Engineer: The target is a nitroreductase family deazaflavin-dependent oxidoreductase from Actinomycetes: MSFHKIPNGTRGGRPMPSNPLTHLMMRGMQRLHRWQGDRFQGMDLLYLTTIGAQSGQERHVTISRVADGDGWLVAASYAGAVKNPAWYNNVAAHPDRVWVEFGGEKFRVNVEQLEGEARERAWQKMGTAVPRYFGYEQKTDRTIPVLRLTRATQ

The starting binder is a nanobody, numbered sequentially rather than by an antibody scheme: EVQLVESGGGVVQPGGSLRLSCAASGFTFSYYFMYWYRQAAGIERELIASISPFGLTAYVDSVKGRFTISRDNSENTMYLQMNSLRAEDTGLYYCASAEPDPGGLNEGGTLYWGQGTLVTVSS

Folding the sequences together gives this model.
């Protein structure tokens, strides 16, 4: 199964630069998010595990989810930056090795990248639930990837 | 519109103290990560202290134990208490804030900046 990686754009916002100080603080915040029932500021959360595209090591990201039938919608917004976030690149490199933690259970997910009309419908649903997404869309010419995650049977 | 206004900078002797304030408006202050950066002449802006919405803090080694970041969510204000000031602490101090990115809370966010307040440590 091939995964079609959406390219970086040519125009985009300037998200916070990577910094070891903020990474340390964010690890502490993840523990607090779990304590608070996997919610943050009205957003429902998932804890995503990916395989580093270059390192081959497990990588972890906390991400907002929007329920969609038997699955969840997530978006690689990276605050409207010109580049895709690292976790999206990891998924693109290892699409069959993605896990979520939800409800205290960790399981592998199938990853479907939505395109065309399906992507547009999902994007509208996500932006209605989490309005920040529409603001990020205006900052960049990058097509923000939208993924549908479903629990894998095997 | 997001606005961040720093104040409290000034001239102080080595070993002295200053308290910087950052008054915030245009967003729900309690939701945002808040930061202090500083910039010495000829050097790139450096992140020196951070505070999460829940009050978790982190500091670079050069200020740890001397500087304390804090926030008062009821007053929409962040502070930097600077003690035991040294000549190398001289510079422009910037308040910054970041809205969490739903597409990766630990991958960054939109960063907003204040105008800076000058701190000069000299005898």
């Amino acid at each position: 199964m091939s995964f079609h990686k959406i390219p970086n754009g040519t125009r985009g916002g300037r998200p916070m630069p990577s910094n070891p100080l903020t990474h340390l603080m964010m690890r502490g915040m993840q523990r607090l998010h779990r304590w608070q029932g996997d919610r943050f500021q009205g957003m429902d959360l998932l804890y995503l595990t990916t395989i580093g595209a270059q390192s081959g090591q497990e990588r972890h990201v906390t991400i907002s989810r929007v329920a969609d039938g038997d699955g969840w919608l997530v978006a690689a917004s990276y605050a409207g930056a010109v580049k895709n976030p690292a976790w999206y690149n990891n998924v693109a490199a290892h699409p069959d090795r993605v896990w979520v933690e939800f409800g205290g259970e960790k399981f592998r997910v199938n990853v479907e990248q939505l395109e065309g009309e399906a992507r547009e419908r999902a994007w509208q649903k996500m932006g209605t639930a989490v309005p920040r997404y529409f603001g990020y869309e205006q900052k960049t010419d990058r097509t923000i990837p939208v993924l549908r995650l479903t629990r894998a049977t095997q | 519109e997001v606005q961040l206004v720093e104040s409290g900078g000034g001239v102080v002797q080595p070993g002295g103290s200053l308290r910087l304030s950052c008054a915030a408006s245009g967003f729900t202050f309690s939701y945002y990560f808040m930061y202090w950066y500083r910039q010495a002449a000829g050097i790139e802006r450096e992140l020196i202290a951070s505070i999460s919405p829940f009050g978790l803090t982190a500091y670079v080694d050069s200020v740890k134990g001397r500087f304390t970041i804090s926030r008062d969510n009821s007053e929409n204000t962040m502070y930097l208490q600077m003690n035991s000031l040294r000549a190398e602490d001289t510079g422009l101090y910037y308040c910054a804030s970041a809205e969490p990115d739903p597409g990766g809370l630990n991958e960054g966010g939109t960063l907003y900046w204040g105008q800076g307040t000058l701190v000069t440590v000299s005898s």

Analyst: All structures and binding outcomes here are predictions, with no measurements behind them.

Engineer: Does the binder mutant with G103Y and G109L retain less affinity than the starting design?

Analyst: Yes, it is predicted to retain far less. Both CDR3 glycines originally hydrogen-bond through their backbones, G103 to target S77 and W87, and G109 to target M16. The mutant cannot be placed reliably on the target. Bulky side chains may prevent that close backbone approach, though either mutation could be responsible. The starting design remains the running best.

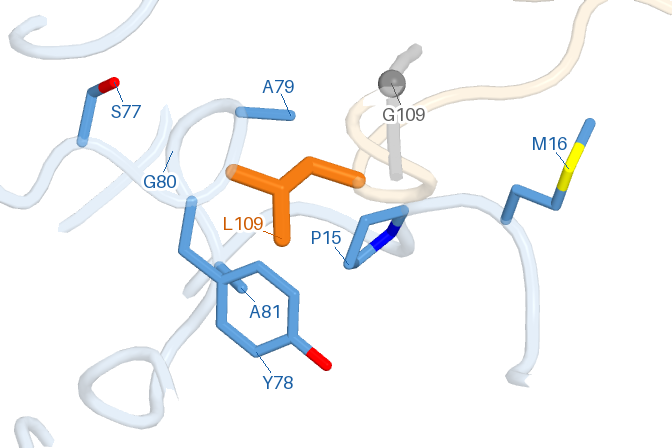
G109L is laid onto the earlier design's pose near target P15, M16 and Y78, with the old side chain gray, the new one orange and target residues blue. These views use one predicted model apiece and draw its polar contacts as dashes; the text follows the consensus of the predictions, so the two can differ.

Engineer: Can A58V with Y59F be regarded as beneficial for engaging the target?

Analyst: Yes, the pair is predicted to be beneficial. In CDR2, A58 meets only target L21, whereas valine also reaches L24 and M25 on the same helix. Contact with target M25 also passes from binder S50 to L56. Binder position 59 only grazes target L21 with either ring, so fuller coverage of the hydrophobic helix by valine is the likelier explanation. Both mutations carry forward.

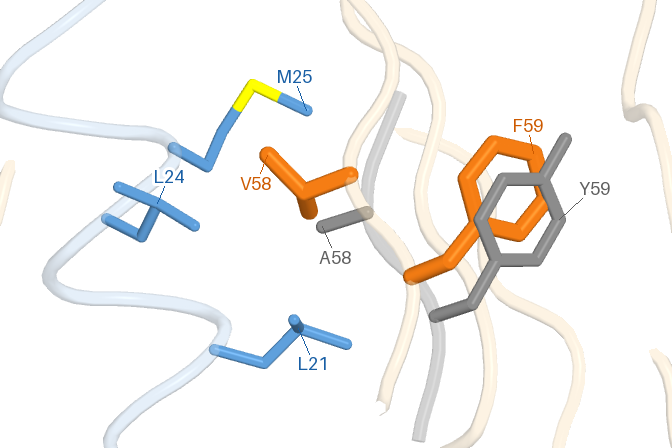
A58V and Y59F are shown beside target L21, L24 and M25.

Engineer: Should I expect Y31L with N106F to boost binding?

Analyst: No, expect a decline. Binder position 31, in CDR1, keeps its backbone hydrogen bond to target Q41. In CDR3, N106 hydrogen-bonds to the backbone of target H60 and T62, which a phenylalanine side chain cannot do. The ring finds new contacts with target M29, H33 and F40, but these apparently fail to compensate. Neither mutation is kept.

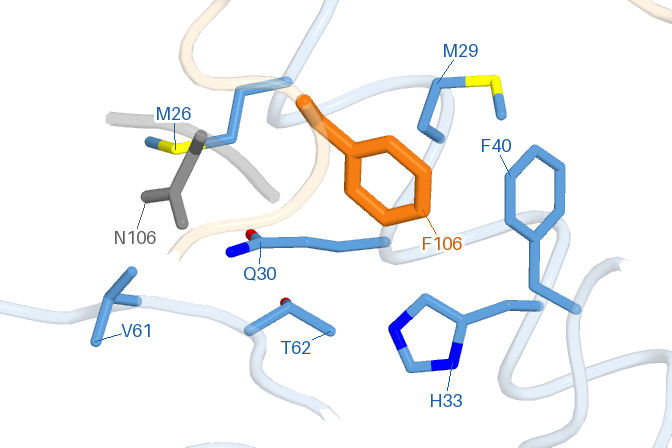
N106F is shown among target M26, M29, H33, F40 and T62.

Engineer: If F59Y and T110I were the only differences from the running best, would binding remain the same?

Analyst: No, predicted binding would increase. In CDR3, T110 only skims target G13, R14 and A79, while isoleucine settles against G13, A79 and A81. A larger nonpolar side chain plausibly fits these small loop residues better. Binder E99 and P100 also gain hydrogen bonds to target Y136, and the restored binder Y59 stays peripheral. This mutant becomes the running best.

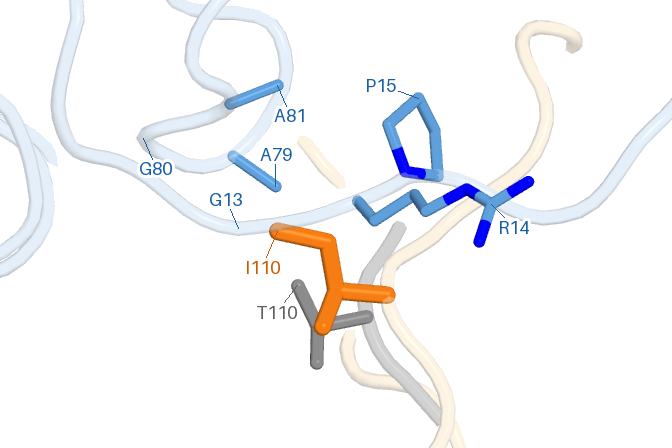
T110I is shown with target G13, R14, A79 and A81.

Engineer: Would D101R with G109M likely compromise the binder's hold?

Analyst: Yes, the prediction is a severe loss. In CDR3, D101 hydrogen-bonds to target S77 and the backbone of Y78 and A79, while binder G109 bonds to the backbone of target M16. No reliable bound arrangement emerges for the mutant. Long, positive arginine is a poor substitute for a compact hydrogen-bond acceptor, and methionine may crowd the glycine site, but their effects cannot be separated. Both are dropped.

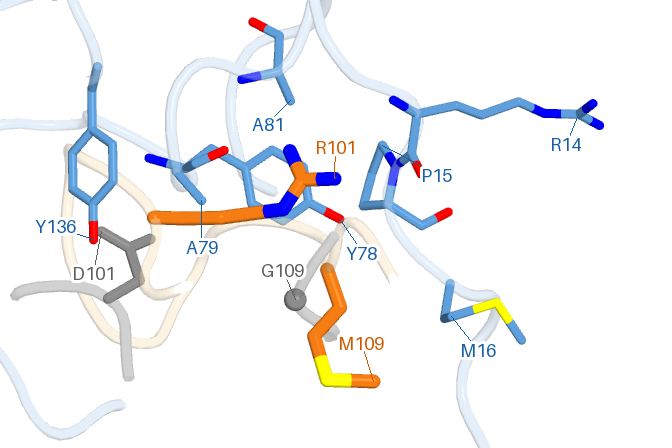
D101R and G109M are laid onto the earlier design's pose near target M16, Y78 and A79.

Engineer: Classify the effect of S52I with G103D on binding as increased, decreased or unchanged.

Analyst: Greatly decreased, by prediction. In CDR2, S52 lies against target M25 and M29, and the backbone of binder G103 bonds to target S77 and W87. The mutant's placement is too uncertain to describe new contacts. Both tyrosine and aspartate at binder position 103 accompany large losses, suggesting little room for a side chain, although isoleucine may contribute here. The running best stands.

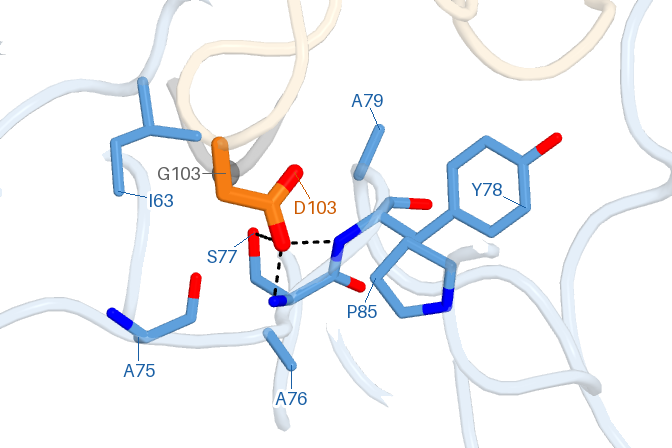
G103D is shown near target I63, A75, S77 and P85.

Engineer: Does the mutant with S50A and P100L retain less affinity than the running best?

Analyst: Yes, its computed affinity is lower. In CDR2, A50 makes fuller contact with target M25 than serine does. In CDR3, L100 preserves proline's contact with target F40 and its backbone bonds to R132 and Y136. These local contacts do not explain the decline. Losing proline's rigidity might matter, as might the lost bond between binder Y31 and target Q41. Neither mutation stays.

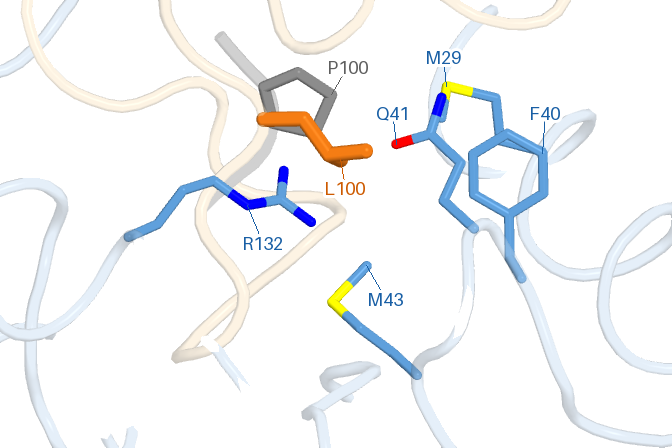
P100L is shown beside target F40, Q41 and R132.

Engineer: Can F33V with V58A be regarded as beneficial?

Analyst: No, it is modelled as strongly detrimental. In CDR1, F33 spans target M25, M26 and M29, but valine reaches only M25. Alanine at binder position 58 gives up target L24 and M25, and binder S52 loses its methionine contacts too. Both mutations remove nonpolar bulk facing the same helix, which probably leaves it poorly covered. The binder keeps F33 and V58.

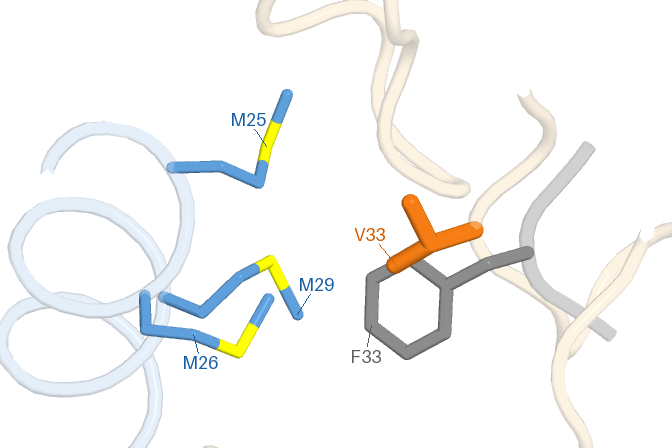
F33V is shown against target M25, M26 and M29.

Engineer: Should I expect a boost from S52Y with Y59M?

Analyst: No, expect a steep decline. Binder Y52 gains a hydrogen bond to target T22 and still meets M25, but loses serine's contact with M29. Binder M59 makes no consistent contact, replacing a marginal one. Binder F33 also parts from target M25, so the large tyrosine may disturb neighboring packing. A need for a small residue would fit the S52I mutant too. Both mutations are discarded.

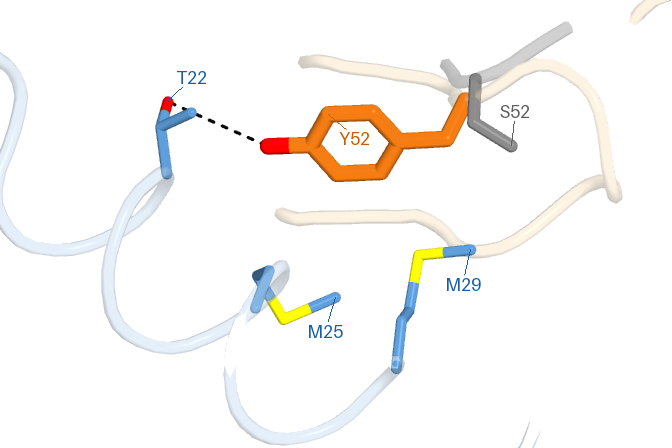
S52Y is shown with target T22, M25 and M29.

Engineer: If only Y31N and F54V distinguished a mutant from the running best, would binding stay the same?

Analyst: No, it is predicted to increase greatly. In CDR2, F54 rests against target L32 and F40, whereas valine sits against M29 and L32. Binder N31 keeps tyrosine's contacts with target Q41, and binder E107 gains contact with target V61. Compact valine may suit the helix better, but the contacts do not clearly explain so large a gain or show which mutation supplies it. Both carry forward.

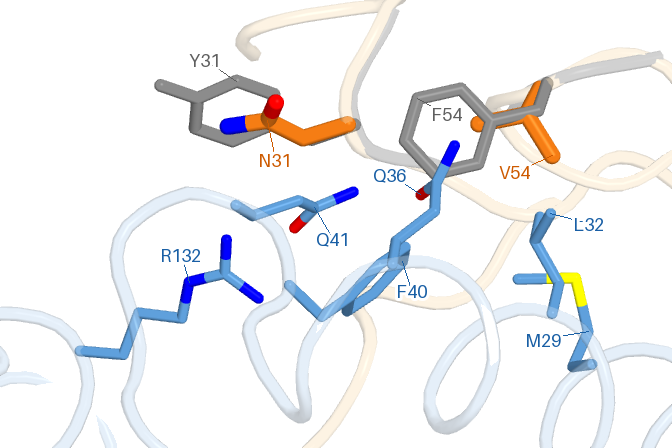
F54V and Y31N are shown near target M29, L32, F40 and Q41.

Engineer: Would V54F with V58A likely compromise the hold on the target?

Analyst: Yes, the modelled hold is much weaker. Binder F54 keeps valine's contacts and adds target Q36 and F40, while binder A58 again loses target L24 and M25. Reaching extra residues in one place need not repay lost packing in another, and the ring itself may be unfavorable. Both valines stay.

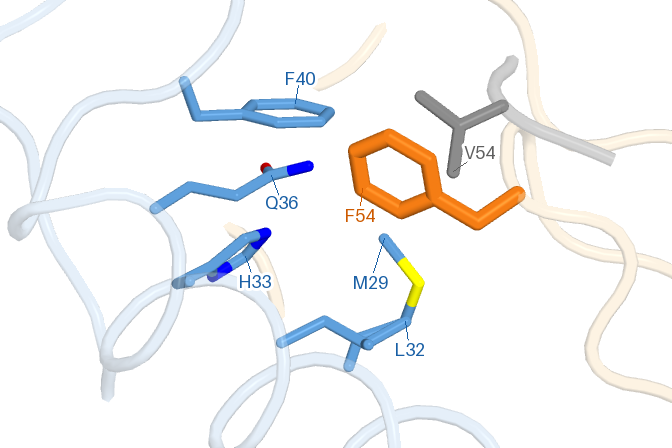
V54F is shown beside target M29, L32, Q36 and F40.

Engineer: How would you classify binding with S30T and L105N: increased, decreased or unchanged?

Analyst: Sharply decreased in the prediction. Binder position 30, in CDR1, only brushes target Q41 either way. In CDR3, L105 nestles against target F40, L45 and T62, and its backbone bonds to that of T62. Asparagine loses all this and meets target Y78 instead, while binder N106 also loses its bond to target T62. Leucine probably anchors this stretch in a nonpolar pocket ill suited to an amide. The running best is unchanged.

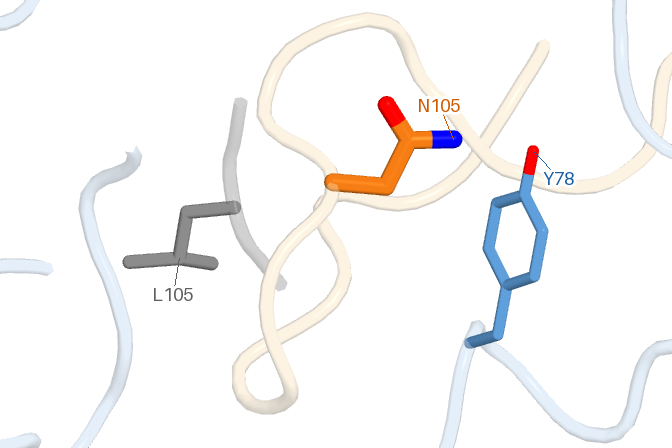
L105N is shown near target Y78, with the old binder laid onto the new pose.

Engineer: Does the mutant with Y35R and L111F retain less affinity?

Analyst: Yes, far less is predicted. Y35 in CDR1 and L111 in CDR3 both lie against target M16. Phenylalanine preserves that contact, but arginine leaves it and only grazes target T22. The backbone bond from binder G109 to target M16 also disappears. Replacing an aromatic ring with a charge beside this methionine is a plausible cause, though it is not isolated. Neither mutation is kept.

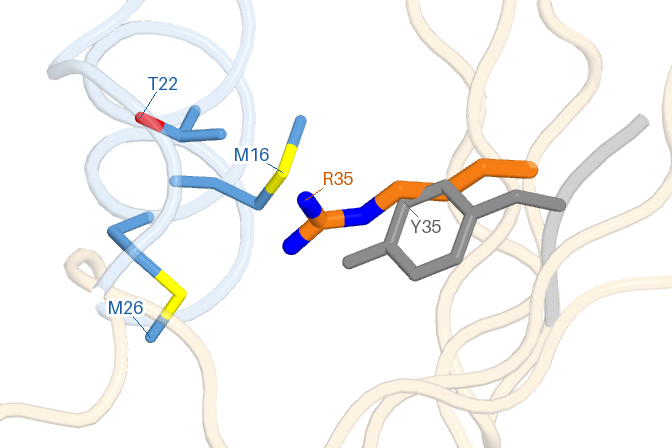
Y35R is shown with target M16, T22 and M26.

Engineer: Can V54F with N106D be considered beneficial for engagement?

Analyst: No, it is predicted to be detrimental. Binder F54 again adds target Q36 and F40. Binder D106 still hydrogen-bonds to target T62, but loses the H60 backbone bond and the M26 contact. Aspartate, like phenylalanine, lacks asparagine's side-chain hydrogen-bond donor, which could explain both declines involving this position. V54F may share the blame, and both mutations are dropped.

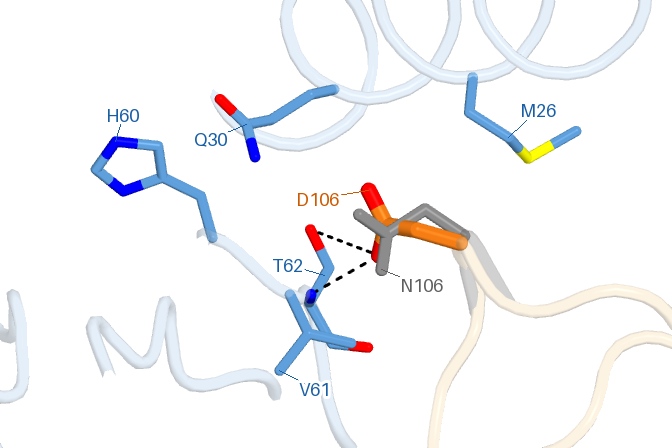
N106D is shown beside target M26, H60, V61 and T62.

Engineer: Should I expect N31L with L56E to boost binding?

Analyst: No, expect a large decline. Binder position 31 again keeps its contacts with target Q41. In CDR2, L56 covers target M25, G28 and M29, whereas glutamate meets only M29 and brings a charge to a nonpolar surface, probably the greater cost. Binder P100 also loses its bond to target Y136. Neither mutation carries forward.

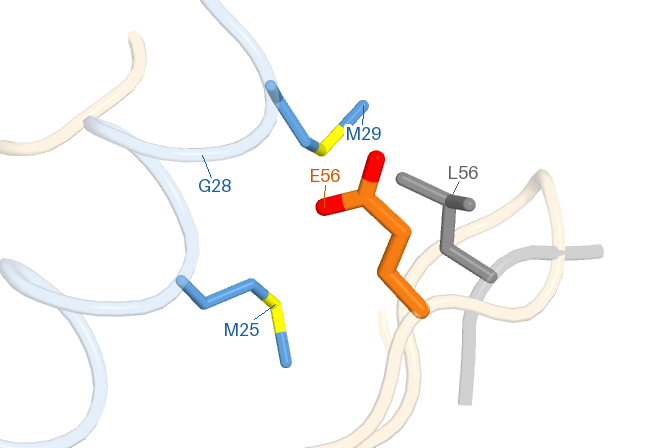
L56E is shown against target M25, G28 and M29.

Engineer: Which design is best overall?

Analyst: The one carrying Y31N, F54V, A58V and T110I, predicted to bind far better than the start and with a confidently modelled interface: EVQLVESGGGVVQPGGSLRLSCAASGFTFSNYFMYWYRQAAGIERELIASISPVGLTVYVDSVKGRFTISRDNSENTMYLQMNSLRAEDTGLYYCASAEPDPGGLNEGGILYWGQGTLVTVSS

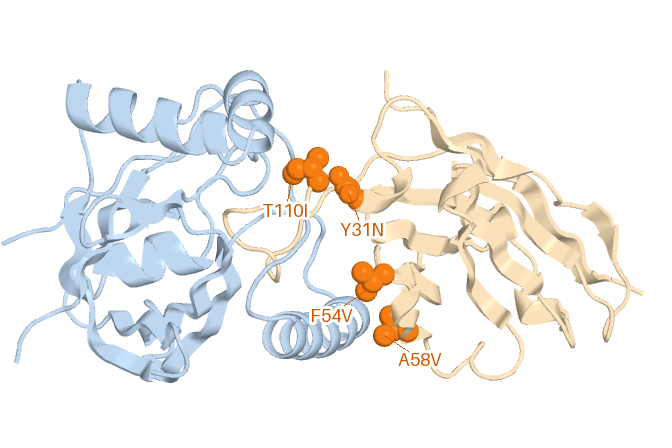
The whole final complex shows the target in pale blue and the binder in pale orange, with side chains that differ from the start as orange spheres.

Engineer: What does this target want from a binder?

Analyst: The predictions favor nonpolar coverage of the target helix from L21 to L32, using binder F33, V54, L56 and V58, with a small residue at 52. They also favor binder Y35 against target M16, binder L105 against target F40 and L45, and binder I110 against the target loops around G13 and A79.

In CDR3, they favor preserving hydrogen bonds: aspartate at 101 for target S77 to A79, asparagine at 106 for the backbone of target H60 and T62, and glycines at 103 and 109 for close backbone approach. Proline appears preferable at binder position 100. Binder E99 forms a salt bridge with target R132, and binder P102 sits among target M43, V130 and Y133, though neither binder residue is varied.

Because the mutations come in pairs, each preference is an inference. The predictions argue against replacing those glycines, shrinking binder positions 33 and 58, enlarging 52, or putting charged or strongly polar side chains at 35, 56 and 105.